The target was Stage V sporulation protein G from Bacillota: MEFKAEIKKTFTGPDKLRAVCSVILDDCFLVKNVRVVEGEKGLFVSLPSRRNVKGEWVEHCFPMTKELRAKLSAAVLEAYEAAVQNEAAAVS

The starting antibody Fv, numbered sequentially along each chain, was: VH: EVQLEQSGAELMKPGASVKISCKATGYSIDDHQLEWIKQRPGHSLEWIGEIDINGGMPYYNEKVKGKVTFTADASSNTAYMQLSSLTSEDSAVYYCAREDNGFDYWGQGTTLTVSS VL: DIELTQSPATLSVTPGDSVSLSCRASQSISIFLHWYQQKSHESPRLLIKYIKIQDSGIPSRFSGSGSGTDFTLSINSVETEDFGVYFCQQDNKYPYTFGGGTKLDIK

Computed backbone of the complex, before any changes:
Amino acid sequence: MEFKAEIKKTFTGPDKLRAVCSVILDDCFLVKNVRVVEGEKGLFVSLPSRRNVKGEWVEHCFPMTKELRAKLSAAVLEAYEAAVQNEAAAVS
Amino acid sequence: EVQLEQSGAELMKPGASVKISCKATGYSIDDHQLEWIKQRPGHSLEWIGEIDINGGMPYYNEKVKGKVTFTADASSNTAYMQLSSLTSEDSAVYYCAREDNGFDYWGQGTTLTVSS
Amino acid sequence: DIELTQSPATLSVTPGDSVSLSCRASQSISIFLHWYQQKSHESPRLLIKYIKIQDSGIPSRFSGSGSGTDFTLSINSVETEDFGVYFCQQDNKYPYTFGGGTKLDIK
Repeated sequence: MEFKAEIKKTFTGPDKLRAVCSVILDDCFLVKNVRVVEGEKGLFVSLPSRRNVKGEWVEHCFPMTKELRAKLSAAVLEAYEAAVQNEAAAVS
Repeated sequence: EVQLEQSGAELMKPGASVKISCKATGYSIDDHQLEWIKQRPGHSLEWIGEIDINGGMPYYNEKVKGKVTFTADASSNTAYMQLSSLTSEDSAVYYCAREDNGFDYWGQGTTLTVSS
Repeated sequence: DIELTQSPATLSVTPGDSVSLSCRASQSISIFLHWYQQKSHESPRLLIKYIKIQDSGIPSRFSGSGSGTDFTLSINSVETEDFGVYFCQQDNKYPYTFGGGTKLDIK
């Protein structure tokens, strides 16, 4: 399964959100509202989520294996690092 | 049926503030991002920004930062855009639109006229 | 900001003609290109999303194509109800941007 991550915008500031992006699977399936978030253990990739009746965040779509989640996260984080470099260059 | 109903036309003086409402029926505004778009005669459509009403933050086009504020009231299923420090450059039709893989439903537009 | 350039600015046709409207992006916007129709005194209406996917209820005579930076809206056999202005719009990057529009007029 091939992943293409498209970073819509990167963020800096006091909150934990670092990017919003989309992921295209095998050039034929779009996952919107994927986020890069600063967690206690470093950056992590959050899939589209909503609160359930208990107030917990639940992913609506997600990789079902640890291996696939790692591949998706790596693709998103690689795109994030490239986007941070490009936005820094555009500001200057 | 999904519908976005905007507040009526406004005639304002320079320096004033105005609040435009966008009431949704047929869906909950918590379920979709809401977009705001400006259209002046003789100019392109201009994206003002968006708000994710379900716990998200608004995002404003840098061109309007400091002039525009987005709010929403979930209990009335209504979103609002406030424009401050009005000038003649703010005279335009303003639309709200639902984001659902494109801007699939639009309000009827609110005409704002700023004149001395 | 990503600039979208639409051409031609105005296109005059007779009902029954087939036409193509161009939208060119200043940098790649991947699949994130949508098309809208705006008739006189009306709000815009979503026609095509993600280059080529018709929105619900849109007539099959409207189709989209292209990739990356060059996109086309095609109208096969224009009907009188199709006259108006057509806009492309990208949501690949903030800020979202629109093209300047193509006006489709009766000849």

All structures and binding effects described here were computed, and none were measured.

The first design combined heavy D52G with light S30G and was predicted to bind more weakly than the start. Heavy Asp52, in CDR-H2, had formed a salt bridge with target Arg35, and light Ser30, in CDR-L1, had rested against target Glu6. Glycine has no side chain to offer, and both contacts disappeared.

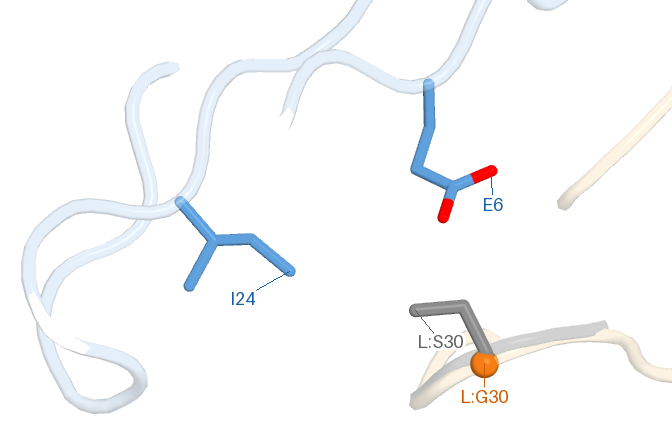
Light S30G is shown near target Glu6 and Ile24, with the old side chain gray, the new residue orange and the target blue. Each close-up shows one of several predicted models, with close polar atoms joined by dashes; the text follows the consensus of the predictions, so the two can differ.

With light S30Y and Y50D, computed binding went down sharply. The complex could not be modelled reliably, so the new contacts were unknown. Light Tyr50, in CDR-L2, had covered target Leu30, and a charged aspartate was probably a poor partner for that nonpolar side chain, though the larger residue at light 30 may also have mattered.

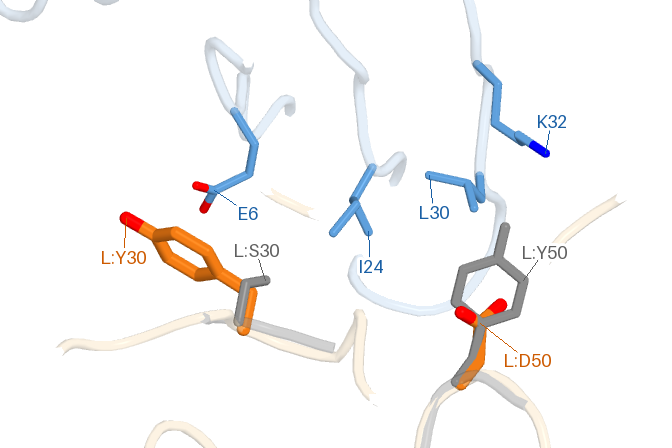
Light S30Y and Y50D are overlaid on the earlier pose, near target Glu6, Ile24, Leu30 and Lys32.

Heavy D31E and E99D left predicted binding about the same, and neither was kept. Both preserved the negative charge while changing its reach. The salt bridges from heavy 31 in CDR-H1 to target Arg50 and from heavy 99 in CDR-H3 to target Lys32 vanished, suggesting that they had contributed little.

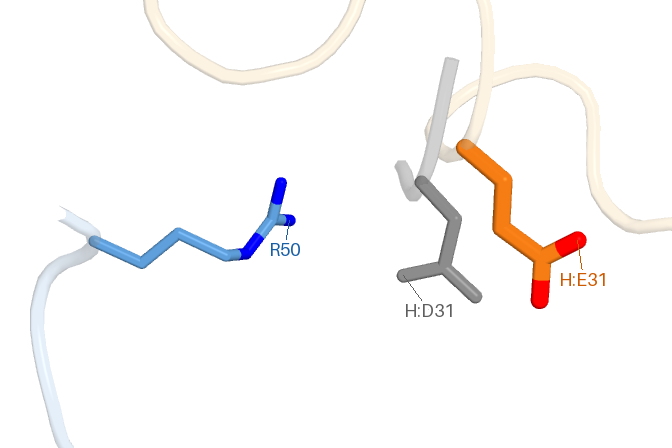
Heavy D31E is shown beside target Arg50.

Heavy Y59I with light Y50V gave a poorer predicted binder. In CDR-H2, isoleucine still met target Phe11 as the tyrosine had, but the short valine at light 50 no longer reached target Leu30. Nonpolar character alone seemed insufficient there, although either substitution could have been costly.

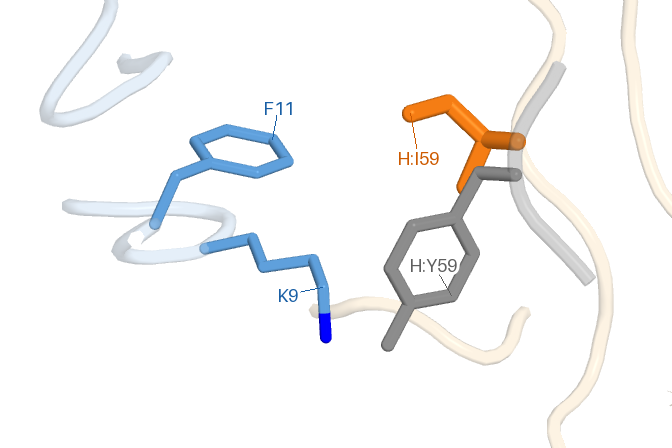
Heavy Y59I is shown with target Lys9 and Phe11.

The design carrying heavy N54S and light F32L was expected to be a weaker binder. Light Phe32, in CDR-L1, had spread its ring across target Glu6, Ser22 and Leu30, whereas leucine retained only Glu6. Serine at heavy 54, in CDR-H2, also lost the asparagine's faint contact with target Arg50 and Trp57.

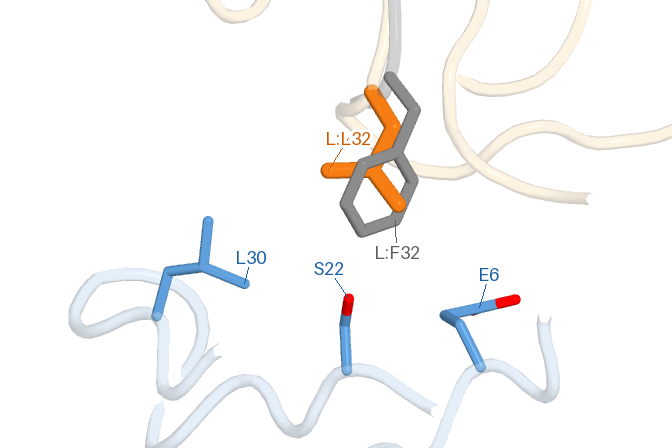
Light F32L is shown with target Glu6, Ser22 and Leu30.

Computed binding went up with heavy D31E and G55Y plus light Q54L and Y94F, making this the best design so far. Where glycine had made no lasting contact, heavy Tyr55 in CDR-H2 lay against target Arg35 and Trp57 and hydrogen-bonded to the backbone of target Ser49. Tyrosine suits such a site, offering both a broad ring and a polar tip. Heavy Asn54 also gained a hydrogen bond to that backbone, and heavy Gln33 gained one to target Asn33. Heavy Glu31 traded the salt bridge with target Arg50 for a hydrogen bond from its own backbone, and heavy Asp30 made a similar bond.

Light Phe94, in CDR-L3, kept the tyrosine's backbone pairing with target Lys8 and its packing against Lys8 and Lys9, while light Leu54 stayed clear of the target. Heavy Tyr55 was the most plausible source of the gain, but it was not tested alone. All four substitutions were carried forward.

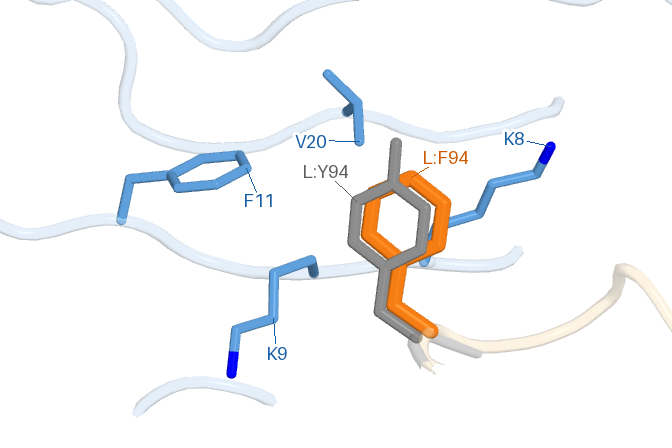
Light Y94F is shown with target Lys8, Lys9, Phe11 and Val20.

Adding heavy N101K and light F32N produced a design that was inferior by the score. Heavy Asn101, in CDR-H3, had hydrogen-bonded to target Lys32, which the like-charged lysine only grazed. The small, polar asparagine at light 32 lost the ring's contacts with target Glu6, Ser22, Ile24 and Leu30.

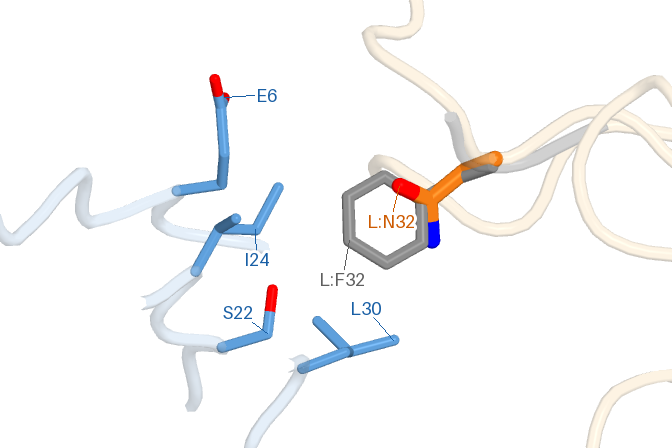
Light F32N is shown with target Glu6, Ser22, Ile24 and Leu30.

Heavy E31D with light Y50E, F94K and Y96F was predicted to bind far more weakly. No dependable model of the complex emerged, so any explanation was tentative. The substitutions put a charge where light Tyr50 had covered target Leu30, placed a lysine where light Phe94 had met target Lys8 and Lys9, and removed the hydroxyl from light Tyr96, a CDR-L3 hydrogen-bond partner of Lys8.

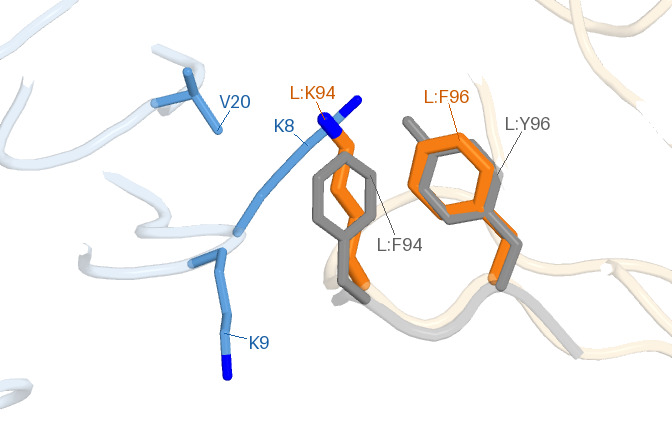
Light F94K and Y96F are overlaid on the earlier pose, near target Lys8, Lys9 and Val20.

Heavy N101W and light K93D together made a much poorer predicted binder. Tryptophan lost the hydrogen bond to target Lys32. Light Lys93, in CDR-L3, had hydrogen-bonded to the backbone of target Ile7 and lain along Lys8, but aspartate only brushed them. Despite a charge complementary to Lys8, it probably lacked the necessary reach and hydrogen-bond donor.

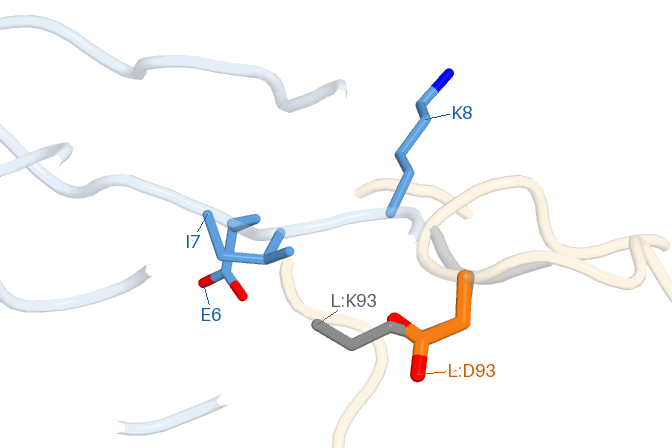
Light K93D is shown with target Glu6, Ile7 and Lys8.

Computed binding fell steeply with heavy Y55H and Y59K plus light Y50D and Y96W. The substitutions replaced tyrosines that had touched target Arg35 and Trp57, Phe11, Leu30 and Lys8, respectively. The binder's placement became too uncertain to assign blame, although charges facing the nonpolar Phe11 and Leu30 were plausible liabilities.

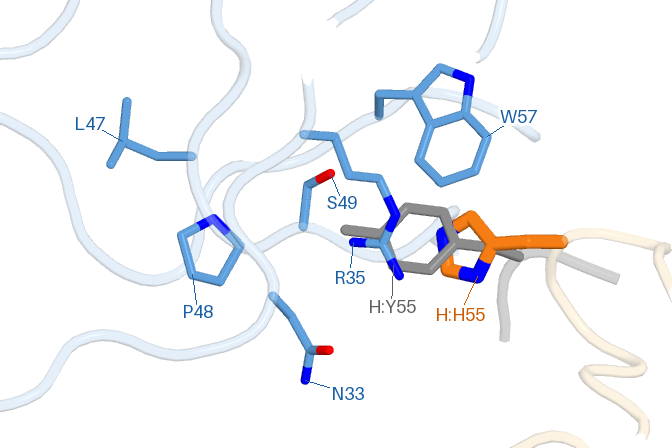
Heavy Y55H is shown near target Arg35, Ser49 and Trp57.

Heavy D52L and Y55R, combined with light I31F and Y50Q, were expected to give a far weaker binder. Target Arg35 lost its salt bridge with heavy Asp52 and faced the like charge of heavy Arg55 instead, while nearby hydrogen bonds to target Ser49 and Arg50 disappeared. Light Phe31, in CDR-L1, preserved contact with target Ile24, but light Gln50 scarcely reached Leu30. A new salt bridge between light Lys93 and target Glu6 apparently did not compensate.

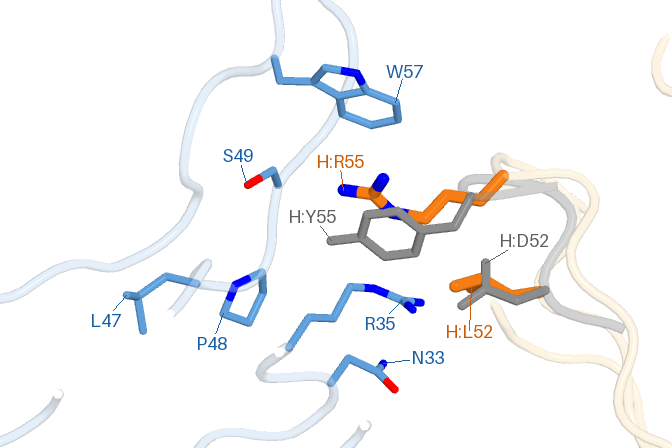
Heavy Y55R and D52L are shown near target Asn33, Arg35, Ser49 and Trp57.

The design with heavy N54Q and light K93S was predicted to bind more weakly. The longer glutamine still touched target Trp57 but gave up Arg50 and the hydrogen bond to the Ser49 backbone. Hydrogen bonds from heavy Asp30, Gln33 and Tyr55 went too, suggesting an interdependent network. Light Ser93 stayed against target Lys8 but lost the bond to the Ile7 backbone.

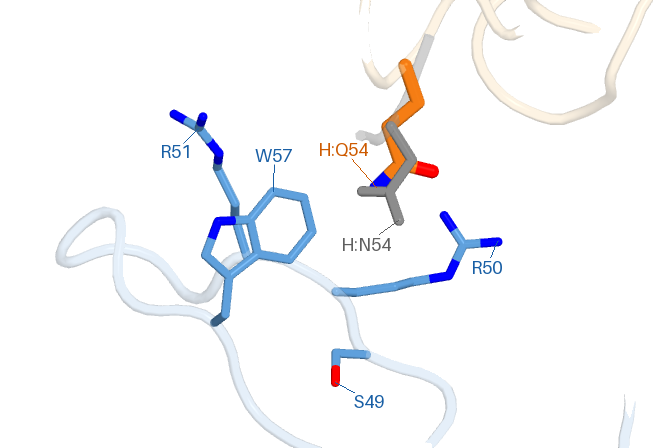
Heavy N54Q is shown with target Ser49, Arg50, Arg51 and Trp57.

Heavy E99D and D100G yielded a better predicted binder, which became the best design so far. Heavy Asp99 held the salt bridge to target Lys32 just as glutamate had, and neither residue at heavy 100 engaged the target steadily. The contacts did not explain the gain, though glycine may have let CDR-H3 settle more comfortably.

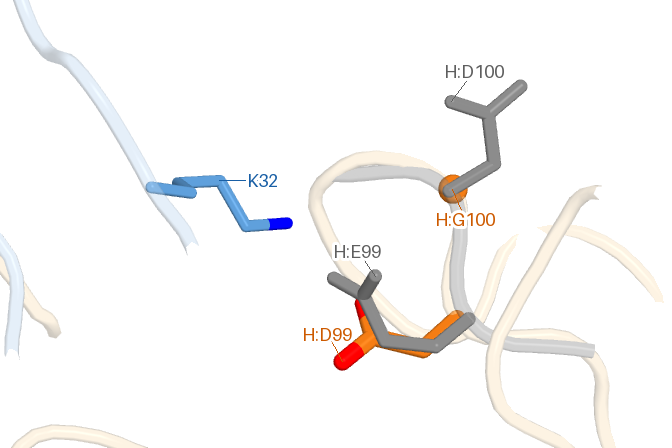
Heavy E99D and D100G are shown near target Lys32.

With heavy D30N and Y59I plus light F32D and F94E, the design was far inferior by the score. Its binding geometry could not be established. Acids replaced the rings at light 32 and 94, presumably sacrificing packing, and light Asp32 may also have been repelled by target Glu6. The heavy substitutions, facing target Arg50 and Phe11, could not be judged separately.

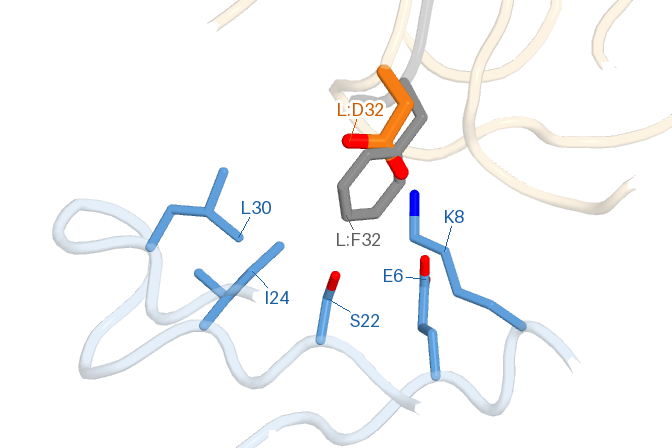
Light F32D is shown near target Glu6, Lys8, Ser22, Ile24 and Leu30.

Computed binding was essentially unchanged by heavy H32D, Y55H, G56D and P58R, which were not carried forward. Heavy His55 kept a ring against target Arg35 and Trp57 but lost the hydrogen bond to Ser49. The other substituted positions made no steady contact before or after, and heavy Asp99 lost its salt bridge to target Lys32. A ring at heavy 55 thus seemed to matter more than the hydroxyl, unless the other substitutions masked a loss.

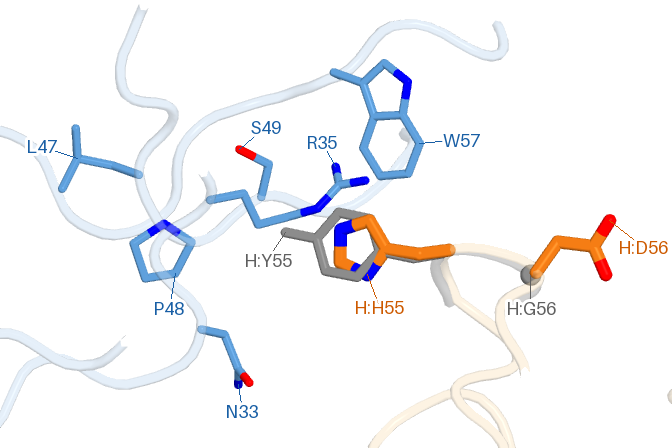
Heavy Y55H and G56D are shown near target Arg35, Ser49 and Trp57.

The design with heavy S28T and P58T was predicted to bind more tightly and became the best design so far. Neither position, in CDR-H1 and CDR-H2 respectively, held a contact with the target before or after. Light Phe32 even lost touch with target Ile24, and light Lys93 stopped packing against Ile7. The contacts left the gain unexplained, though loop shape may have played a part.

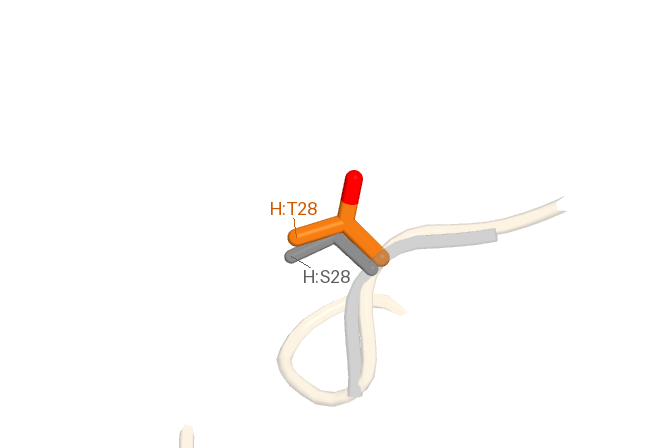
Heavy S28T is shown, with no target residue close enough to be drawn.

Heavy Y55R with light F94Y sent computed binding down. Heavy Arg55 still lay against target Arg35 and Trp57, but it brought positive charges together and lost the hydrogen bond to Ser49. The bond from heavy Gln33 to target Asn33 also disappeared. Light Tyr94 reproduced the phenylalanine's contacts, making the arginine the likelier cause.

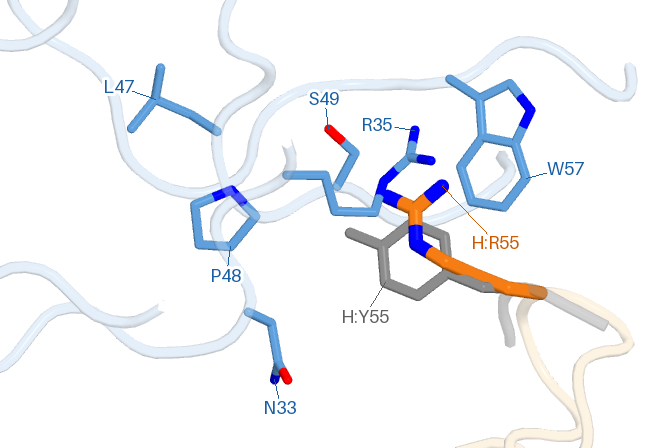
Heavy Y55R is shown near target Asn33, Arg35, Ser49 and Trp57.

The best design overall carried heavy S28T, D31E, G55Y, P58T, E99D and D100G with light Q54L and Y94F. It had a confidently modelled interface and was expected to be a much stronger binder than the start.

Its sequence was: VH: EVQLEQSGAELMKPGASVKISCKATGYTIDEHQLEWIKQRPGHSLEWIGEIDINYGMTYYNEKVKGKVTFTADASSNTAYMQLSSLTSEDSAVYYCARDGNGFDYWGQGTTLTVSS VL: DIELTQSPATLSVTPGDSVSLSCRASQSISIFLHWYQQKSHESPRLLIKYIKILDSGIPSRFSGSGSGTDFTLSINSVETEDFGVYFCQQDNKFPYTFGGGTKLDIK

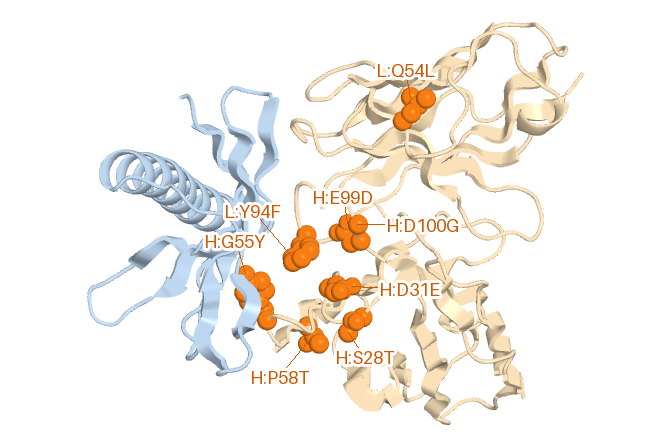
The final complex is shown with the target pale blue, the binder pale orange and the side chains that differ from the start as orange spheres.

Against this target, the predictions favored aromatic side chains over the exposed strands: light Phe32 across target Glu6, Ser22 and Leu30, light Tyr50 on Leu30, light Phe94 and Tyr96 around Lys8, and heavy Tyr59 on Phe11. They also favored an uncharged ring at heavy 55, against target Arg35 and Trp57. Polar contacts seemed to need the right length, with heavy Asn54 reaching the target's Ser49 backbone, light Lys93 its Ile7 backbone and heavy Asn101 its Lys32. Acids at heavy 30 and 99 complemented target Arg50 and Lys32, although the Lys32 salt bridge appeared dispensable.

Since substitutions always came in groups, these preferences remained inferences. The predictions argued most consistently against smaller or charged replacements for the rings at light 32 and 50, a charge at light 94, and an arginine at heavy 55 facing target Arg35.